Biochemist: The target is an S24 family peptidase from Arcobacter arenosus.

Target sequence: MKLEYIDIFDDNKTKVLIIQRDLINDEEFNEKSLFALIVDGKSMQPKILDKEVIVVDLSQKIVLDEKIYVVHFEGKMWVKKYDETSQNFISINPEFSHLVYNKDEVHIVGKVLDISR

Starting nanobody: QVQLVESGGGSVQAGGSLRLSCAASGVTDIIYAMGWFRQAPGKQREFVAAISSFGGSTYYADSVKGRFTITRDNAKNTMYLQMDSLKPEDTAVYYCNAVLLSDSGRLEKYWGQGTQVTVSS

Co-folded model of the target and the binder:
Amino acid sequence: MKLEYIDIFDDNKTKVLIIQRDLINDEEFNEKSLFALIVDGKSMQPKILDKEVIVVDLSQKIVLDEKIYVVHFEGKMWVKKYDETSQNFISINPEFSHLVYNKDEVHIVGKVLDISR
Amino acid sequence: QVQLVESGGGSVQAGGSLRLSCAASGVTDIIYAMGWFRQAPGKQREFVAAISSFGGSTYYADSVKGRFTITRDNAKNTMYLQMDSLKPEDTAVYYCNAVLLSDSGRLEKYWGQGTQVTVSS
């Protein structure tokens, strides 16, 4: 499937991400609520690289253990993994382990789809 | 109702400086990014600079790198463009842009009305 997105960092150009459905490991997602976002930062390395294009399902707001979400707090957005044991959003990269947010402190933007490379 | 209001435009001699501001009001959605575009008479609107909500990373058009600096005050939903070493070719109407992520999962673009910048030789 094709997913159009806007790259504000490249002159607002409309770009197309081509996604093969058999590479999507998630069993359920809402195709009408998918957006591509460019990650800025290293806090989710090695799982998600700086400047990688990720696909977010904005319809999924209920958090599940070990799943990855885009979250928002005080004008900032982050990509984080949810840890049910602590009920916190955490970084995968150990260099950023101090960046921890409780699930009640943030707005859940949506779930990051797990797509094979 | 989302409104973007630019200010700080004006006339300056070549080599001078100006600081543009863009204040966002009526914002209830998440700001994904903000940026500046400009349009000179008879030309297409062109990208100048952008700042993202992911840690405040910035990006600049080649023609302004090293001369212009974009910053953002998240608490005030206000973005700034410091323009140094201005050249006559920087003369244009400068537009503020914001991309908001709505609760319905849509990215929505908003534009200001523009502010004139004129750089004399």
């Amino acid at each position: 499937m094709k997913l159009e997105y806007i790259d504000i960092f490249d002159d607002n150009k409309t770009k197309v991400l081509i996604i093969q459905r058999d590479l999507i490991n998630d069993e359920e997602f809402n195709e009408k609520s998918l957006f591509a976002l460019i990650v800025d930062g290293k806090s989710m390395q090695p799982k998600i690289l700086d400047k990688e294009v990720i696909v977010v399902d904005l319809s999924q707001k209920i958090v599940l253990d070990e799943k990855i979400y885009v979250v928002h707090f005080e004008g900032k957005m982050w990509v984080k993994k949810y840890d049910e044991t602590s009920q916190n959003f955490i970084s995968i990269n150990p260099e950023f382990s101090h960046l921890v947010y409780n699930k009640d402190e943030v707005h859940i933007v949506g779930k990051v789809l797990d797509i094979s490379r | 109702q989302v409104q973007l209001v630019e200010s700080g435009g004006g006339s300056v001699q070549a080599g001078g400086s100006l600081r543009l501001s863009c204040a966002a009001s009526g914002v209830t959605d998440i700001i994904y990014a903000m940026g500046w575009f400009r349009q000179a008479p008879g030309k297409q609107r062109e990208f100048v600079a952008a700042i993202s909500s992911f840690g405040g990373s910035t990006y600049y058009a080649d023609s302004v790198k090293g001369r212009f600096t974009i910053t953002r005050d998240n608490a005030k939903n206000t973005m700034y463009l410091q323009m140094d070493s201005l050249k006559p070719e920087d003369t244009a109407v400068y537009y503020c842009n914001a991309v908001l992520l709505s609760d319905s999962g849509r990215l929505e673009k908003y534009w200001g009305q523009g502010t004139q910048v004129t750089v004399s030789s």

Structural biologist: All structures and binding effects here are computed, so they are presumably sensible guesses rather than measurements.

Biochemist: Numbering each chain sequentially, what comes of Leu101 to Phe, Arg106 to Leu and Leu107 to Phe in the binder's CDR3?

Structural biologist: No real change is predicted, so the starting nanobody remains the parent sequence. Leu101 only grazes target Val109, whereas Phe101 rests against target Phe35, Leu58 and Val109. Phe107 keeps target Phe35 and adds Tyr5 and Ile6, while neither residue at 106 makes lasting contact. More hydrophobic contact need not help.

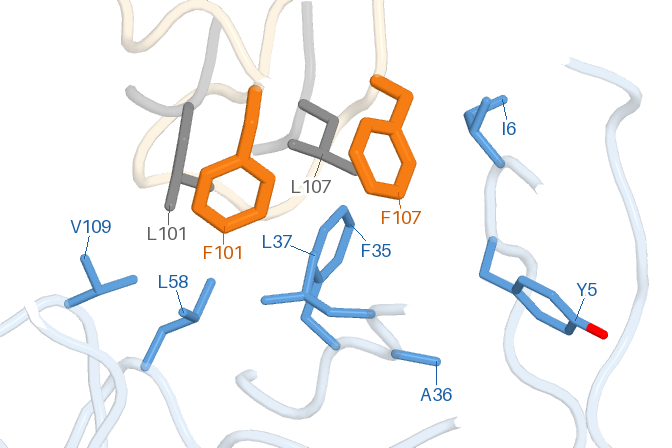
Leu107 to Phe and Leu101 to Phe, with old side chains gray, new ones orange and target residues, including Ile6, Phe35 and Leu58, blue. These views use one predicted model apiece and draw its polar contacts as dashes; the text follows the consensus of the predictions, so the two can differ.

Biochemist: What about Ser53 to Leu and Phe54 to Trp in CDR2, with Lys109 to Ser in CDR3?

Structural biologist: A predicted loss, with no reliable binding arrangement. In the parent sequence, Ser53 shares a backbone hydrogen bond with target Met77, Phe54 lies against target Asp40, Met77, Trp78 and Val79, and Lys109 touches target Ile6. Larger residues may crowd CDR2, but no single edit can be blamed.

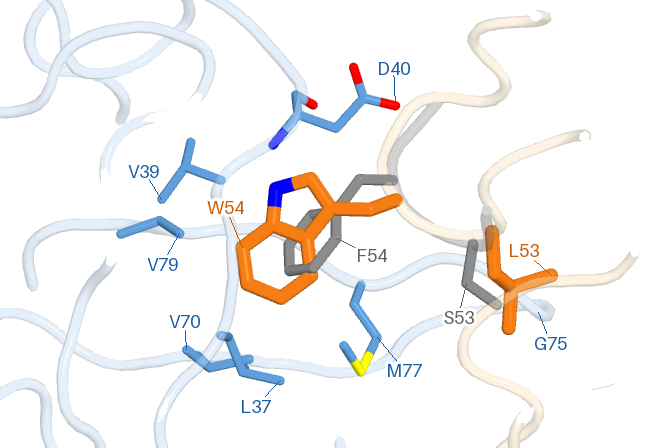
Phe54 to Trp and Ser53 to Leu, with target Asp40, Met77 and Val79.

Biochemist: And Tyr32 to Ile, in CDR1?

Structural biologist: The prediction holds level. Contact shifts from target Leu37 to Phe35 and Met77, perhaps an even hydrophobic trade.

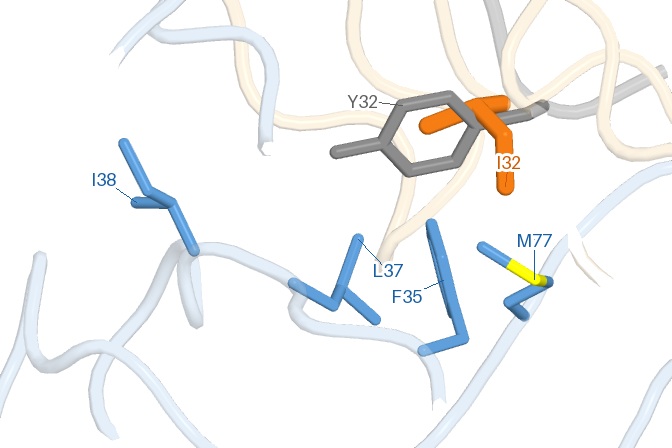
Tyr32 to Ile, with target Phe35, Leu37 and Met77.

Biochemist: How does Ile30 to Asn fare, in the same loop?

Structural biologist: It brings a predicted loss, and the binder's placement becomes uncertain. Ile30 leans on target His72 and Met77, a patch that probably suits a hydrocarbon better than a polar amide.

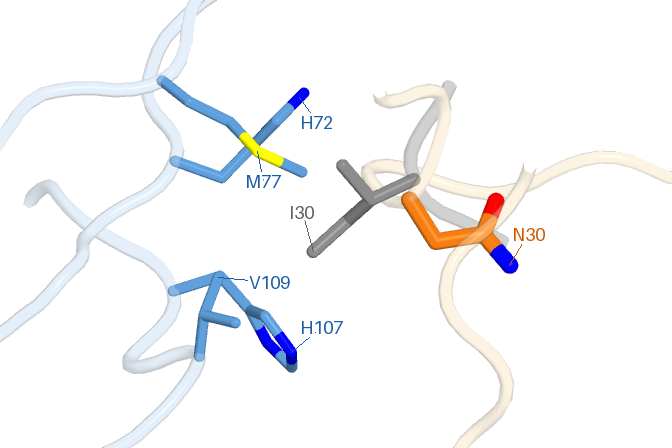
Ile30 to Asn, with target His72 and Met77.

Biochemist: What about Leu107 to Asn?

Structural biologist: Predicted binding is much the same. Asn107 retains target Phe35 and adds Ile6, while binder Leu101 reaches target Met77. Leucine's greasiness apparently isn't essential here.

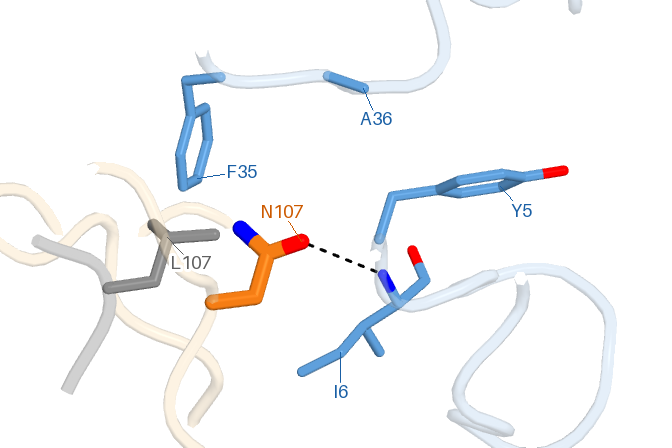
Leu107 to Asn, with target Ile6 and Phe35.

Biochemist: And Ser52 to Trp, in CDR2?

Structural biologist: Neither gain nor loss is predicted. Serine skims target Asp40, whereas tryptophan meets target Ile8 and Ile38, and binder Tyr32 picks up target Phe35 and Met77. The contacts don't explain the lack of benefit.

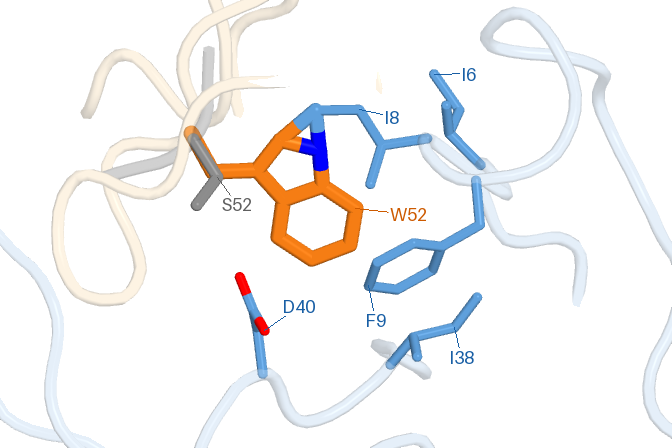
Ser52 to Trp, with target Ile8, Ile38 and Asp40.

Biochemist: What does Asp103 to Ser do in CDR3?

Structural biologist: It is neutral in the prediction. Aspartate has no persistent partner and serine only brushes target Leu58, so this position seems peripheral.

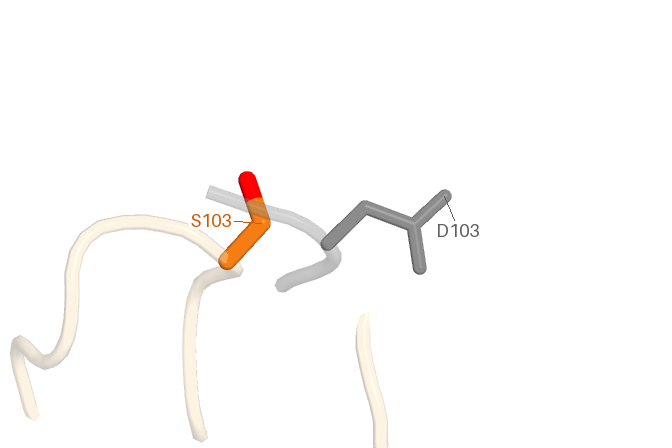
Asp103 to Ser, with no target residue near enough to draw.

Biochemist: Suppose a design combines Ser53 to Asp and Ser57 to Tyr in CDR2 with Gly105 to Tyr in CDR3?

Structural biologist: That is a predicted loss, leaving no trustworthy model of the complex. Ser53 normally pairs with the backbone of target Met77, Ser57 hydrogen-bonds to target Asp40, and Gly105 hardly reaches target Phe35 and Leu58. Added charge or bulk could be responsible.

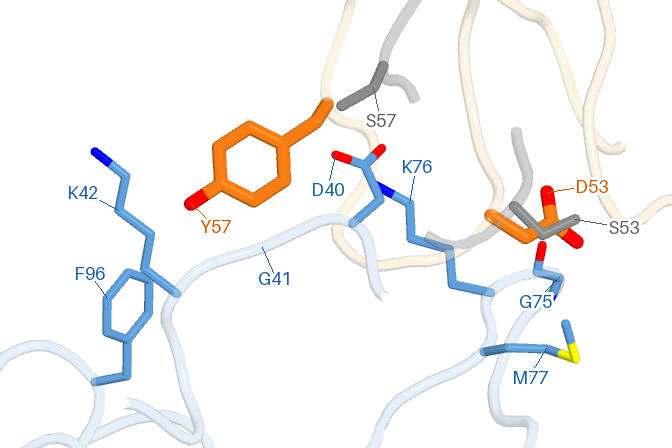
Ser53 to Asp and Ser57 to Tyr, with target Asp40 and Met77.

Biochemist: And Tyr32 to Phe, Ser53 to Glu and Leu107 to Ile?

Structural biologist: Again a loss is predicted, without a dependable fit. The original residues touch target Leu37, Met77 and Phe35, respectively. Each design replacing Ser53 fares worse, hinting that a small residue suits it, though other edits always accompany the replacement.

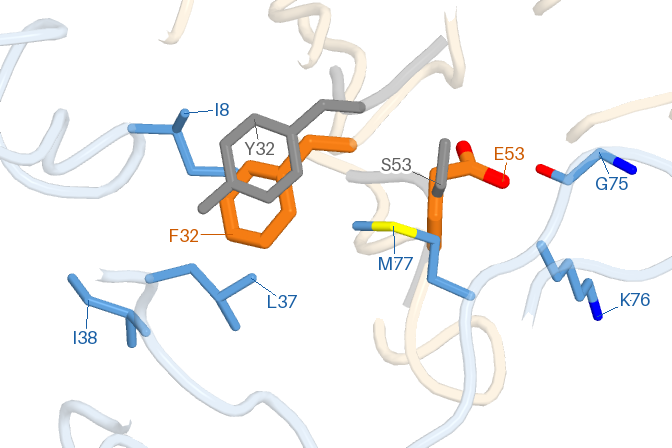
Tyr32 to Phe and Ser53 to Glu, with target Leu37 and Met77.

Biochemist: What about Leu107 to Trp?

Structural biologist: A predicted gain, and Trp107 enters the parent sequence. Besides leucine's partner, target Phe35, it covers target Glu4, Tyr5 and Ile6 and hydrogen-bonds to the Glu4 backbone. Binder Tyr32 also reaches target Ile6. Since the Phe and Asn designs stay level, the advantage may lie in combining a broad ring with a hydrogen-bond donor.

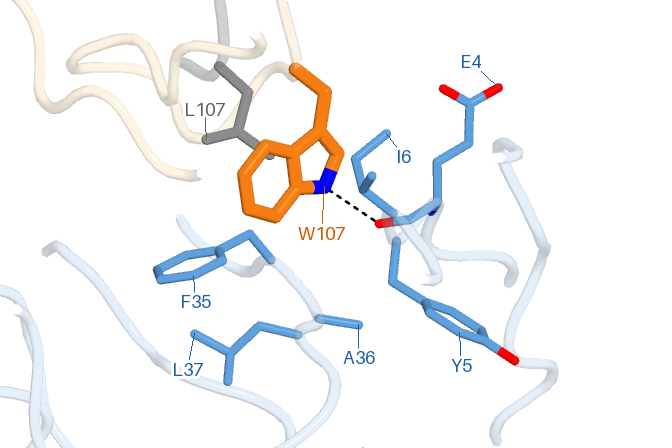
Leu107 to Trp, with target Glu4, Tyr5, Ile6 and Phe35.

Biochemist: On that parent sequence, how does Lys109 to Ser do alone?

Structural biologist: The predicted loss is large. In this background, lysine hydrogen-bonds to target Thr14 and the Asn12 backbone. Serine, presumably too short, holds on to nothing, and binder Trp107 stops resting on target Glu4. New contacts from binder Phe37, Ser53 and Asn97 don't compensate.

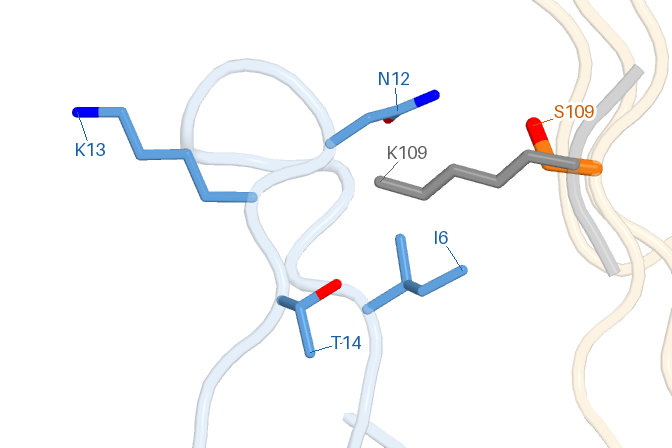
Lys109 to Ser, with target Asn12 and Thr14.

Biochemist: And Tyr32 to Thr?

Structural biologist: It gives a large predicted loss. Tyrosine now spans target Ile6, Ile8, Leu37 and Met77 and hydrogen-bonds to the Ile38 backbone, while threonine keeps only Met77. Isoleucine's earlier tolerance may reflect its greater hydrophobicity, or tyrosine's smaller role in the starting nanobody.

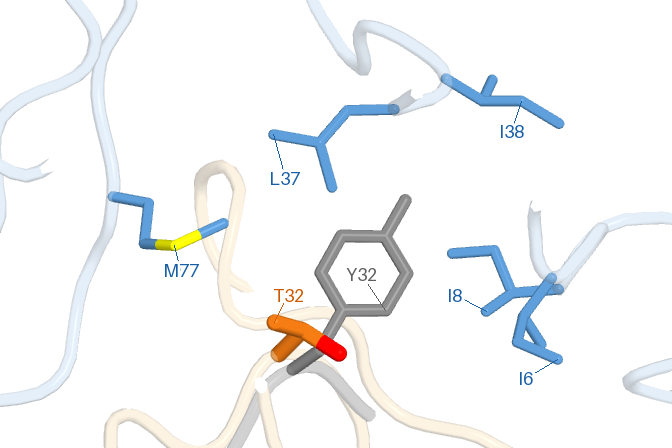
Tyr32 to Thr, with target Ile8, Leu37, Ile38 and Met77.

Biochemist: What happens with Leu101 to Trp?

Structural biologist: A steep loss is predicted. Tryptophan keeps target Phe35 and adds Leu58, but binder Ile30 parts from target His72. Its bulk may displace CDR1, although the smaller Phe ring is tolerated in the earlier combination.

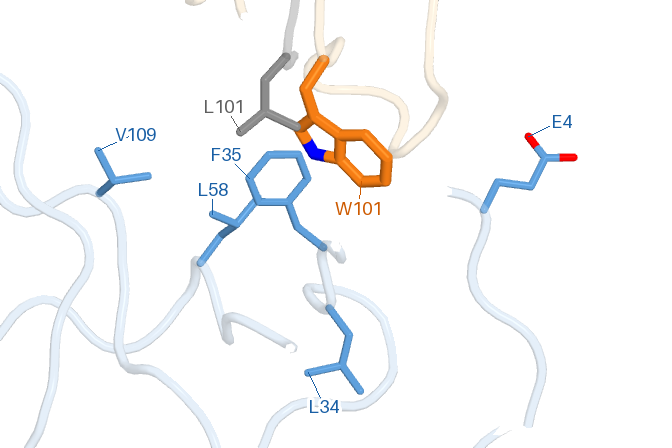
Leu101 to Trp, with target Phe35 and Leu58.

Biochemist: And Trp107 to Met?

Structural biologist: This design shows a predicted loss. Methionine touches target Ile6, Phe35 and Leu37 but gives up Tyr5 and Glu4, including the hydrogen bond. Among other shifts, binder Lys109 loses its bond to target Thr14. A flexible chain seems a poor substitute for the indole.

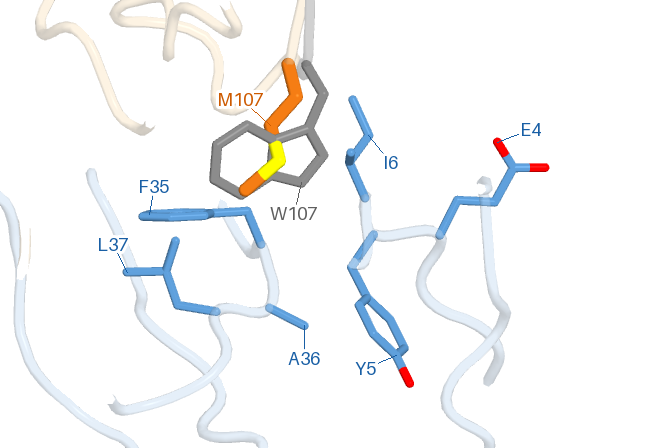
Trp107 to Met, with target Glu4, Ile6, Phe35 and Leu37.

Biochemist: What about Val99 to Ile, in CDR3?

Structural biologist: It yields a predicted gain and joins Trp107 in the parent sequence. Isoleucine keeps target Ile6 and extends to Asn12, plausibly filling a small gap. CDR2 also adjusts, with Ser53 and Gly55 hydrogen-bonding to the backbones of target Gly75 and Met77, and Phe54 meeting target Val39. Binder Tyr32 slips off target Leu37, and Ser53 no longer nestles against Met77.

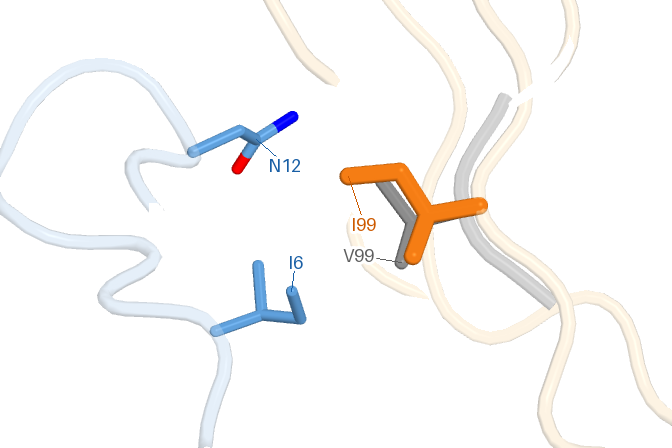
Val99 to Ile, with target Ile6 and Asn12.

Biochemist: And Ala50 to Pro and Gly55 to Glu in CDR2, with Glu108 to Tyr in CDR3?

Structural biologist: Together they give a large predicted gain, and all are kept. Ala50 scarcely meets target Asn12, whereas Pro50 sits against target Ile8 and Phe9. Glu55 trades glycine's backbone bond with target Met77 for one with Asp40, lies along target Gly41, Ser43 and Trp78, and hydrogen-bonds to the Lys42 and Ser43 backbones and the Ser43 side chain. That target loop seems suited to cradling a carboxylate. Binder Tyr32 exchanges target Ile6 and Met77 for Leu37 and the Ile38 backbone. Neither residue at 108 engages the target steadily, but the edits' shares cannot be separated.

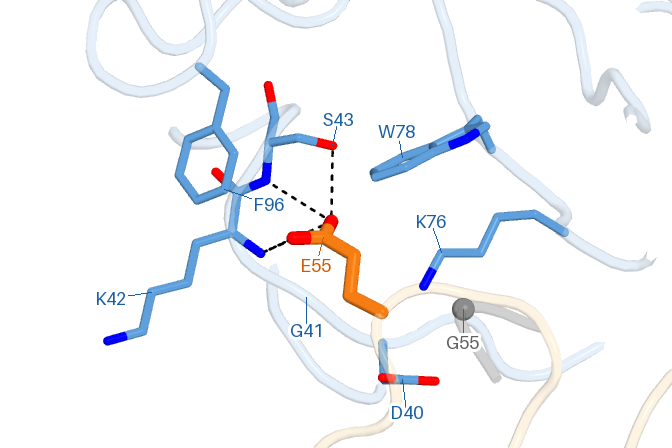
Gly55 to Glu, with target Asp40, Gly41, Lys42, Ser43 and Trp78.

Biochemist: Which design is best overall?

Structural biologist: The one carrying Pro50, Glu55, Ile99, Trp107 and Tyr108, a large predicted gain over the start with a confidently modelled interface.

Final sequence: QVQLVESGGGSVQAGGSLRLSCAASGVTDIIYAMGWFRQAPGKQREFVAPISSFEGSTYYADSVKGRFTITRDNAKNTMYLQMDSLKPEDTAVYYCNAILLSDSGRWYKYWGQGTQVTVSS

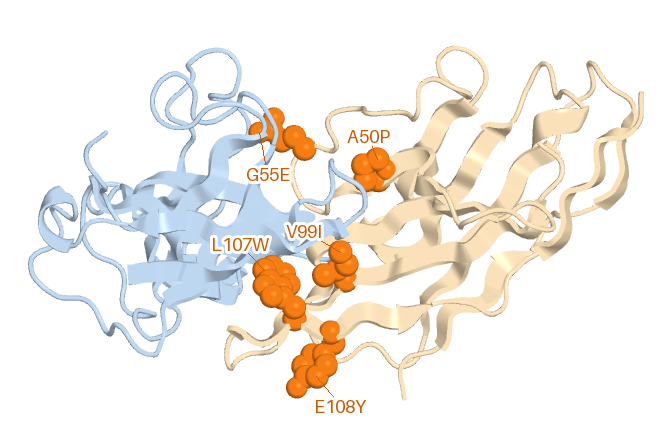
The final complex, with the target pale blue, the binder pale orange and side chains that differ from the start as orange spheres.

Biochemist: So what does this target want from a binder?

Structural biologist: The predictions favor well-fitted hydrophobic contacts bordered by hydrogen bonds. In CDR1, that means nonpolar Ile30 against target His72 and Met77, and aromatic Tyr32 over target Ile8 and Leu37. In CDR3, they favor Ile99 beside target Ile6, long, polar Lys109 reaching target Asn12, and broad Trp107 across target Ile6 and Phe35, though its Glu4 bond is absent from the final model.

In CDR2, where the evidence comes from combined edits, they favor compact Pro50 by target Phe9, small Ser53 and aromatic Phe54 around target Met77, Ser57 bonding to target Asp40, and acidic Glu55 at the target's Gly41 to Ser43 loop.

They disfavor Asn30, Thr32, Trp101, Met107 and Ser109 in the binder and, less certainly, bulk or negative charge at 53. Adding contacts alone does not ensure a predicted gain.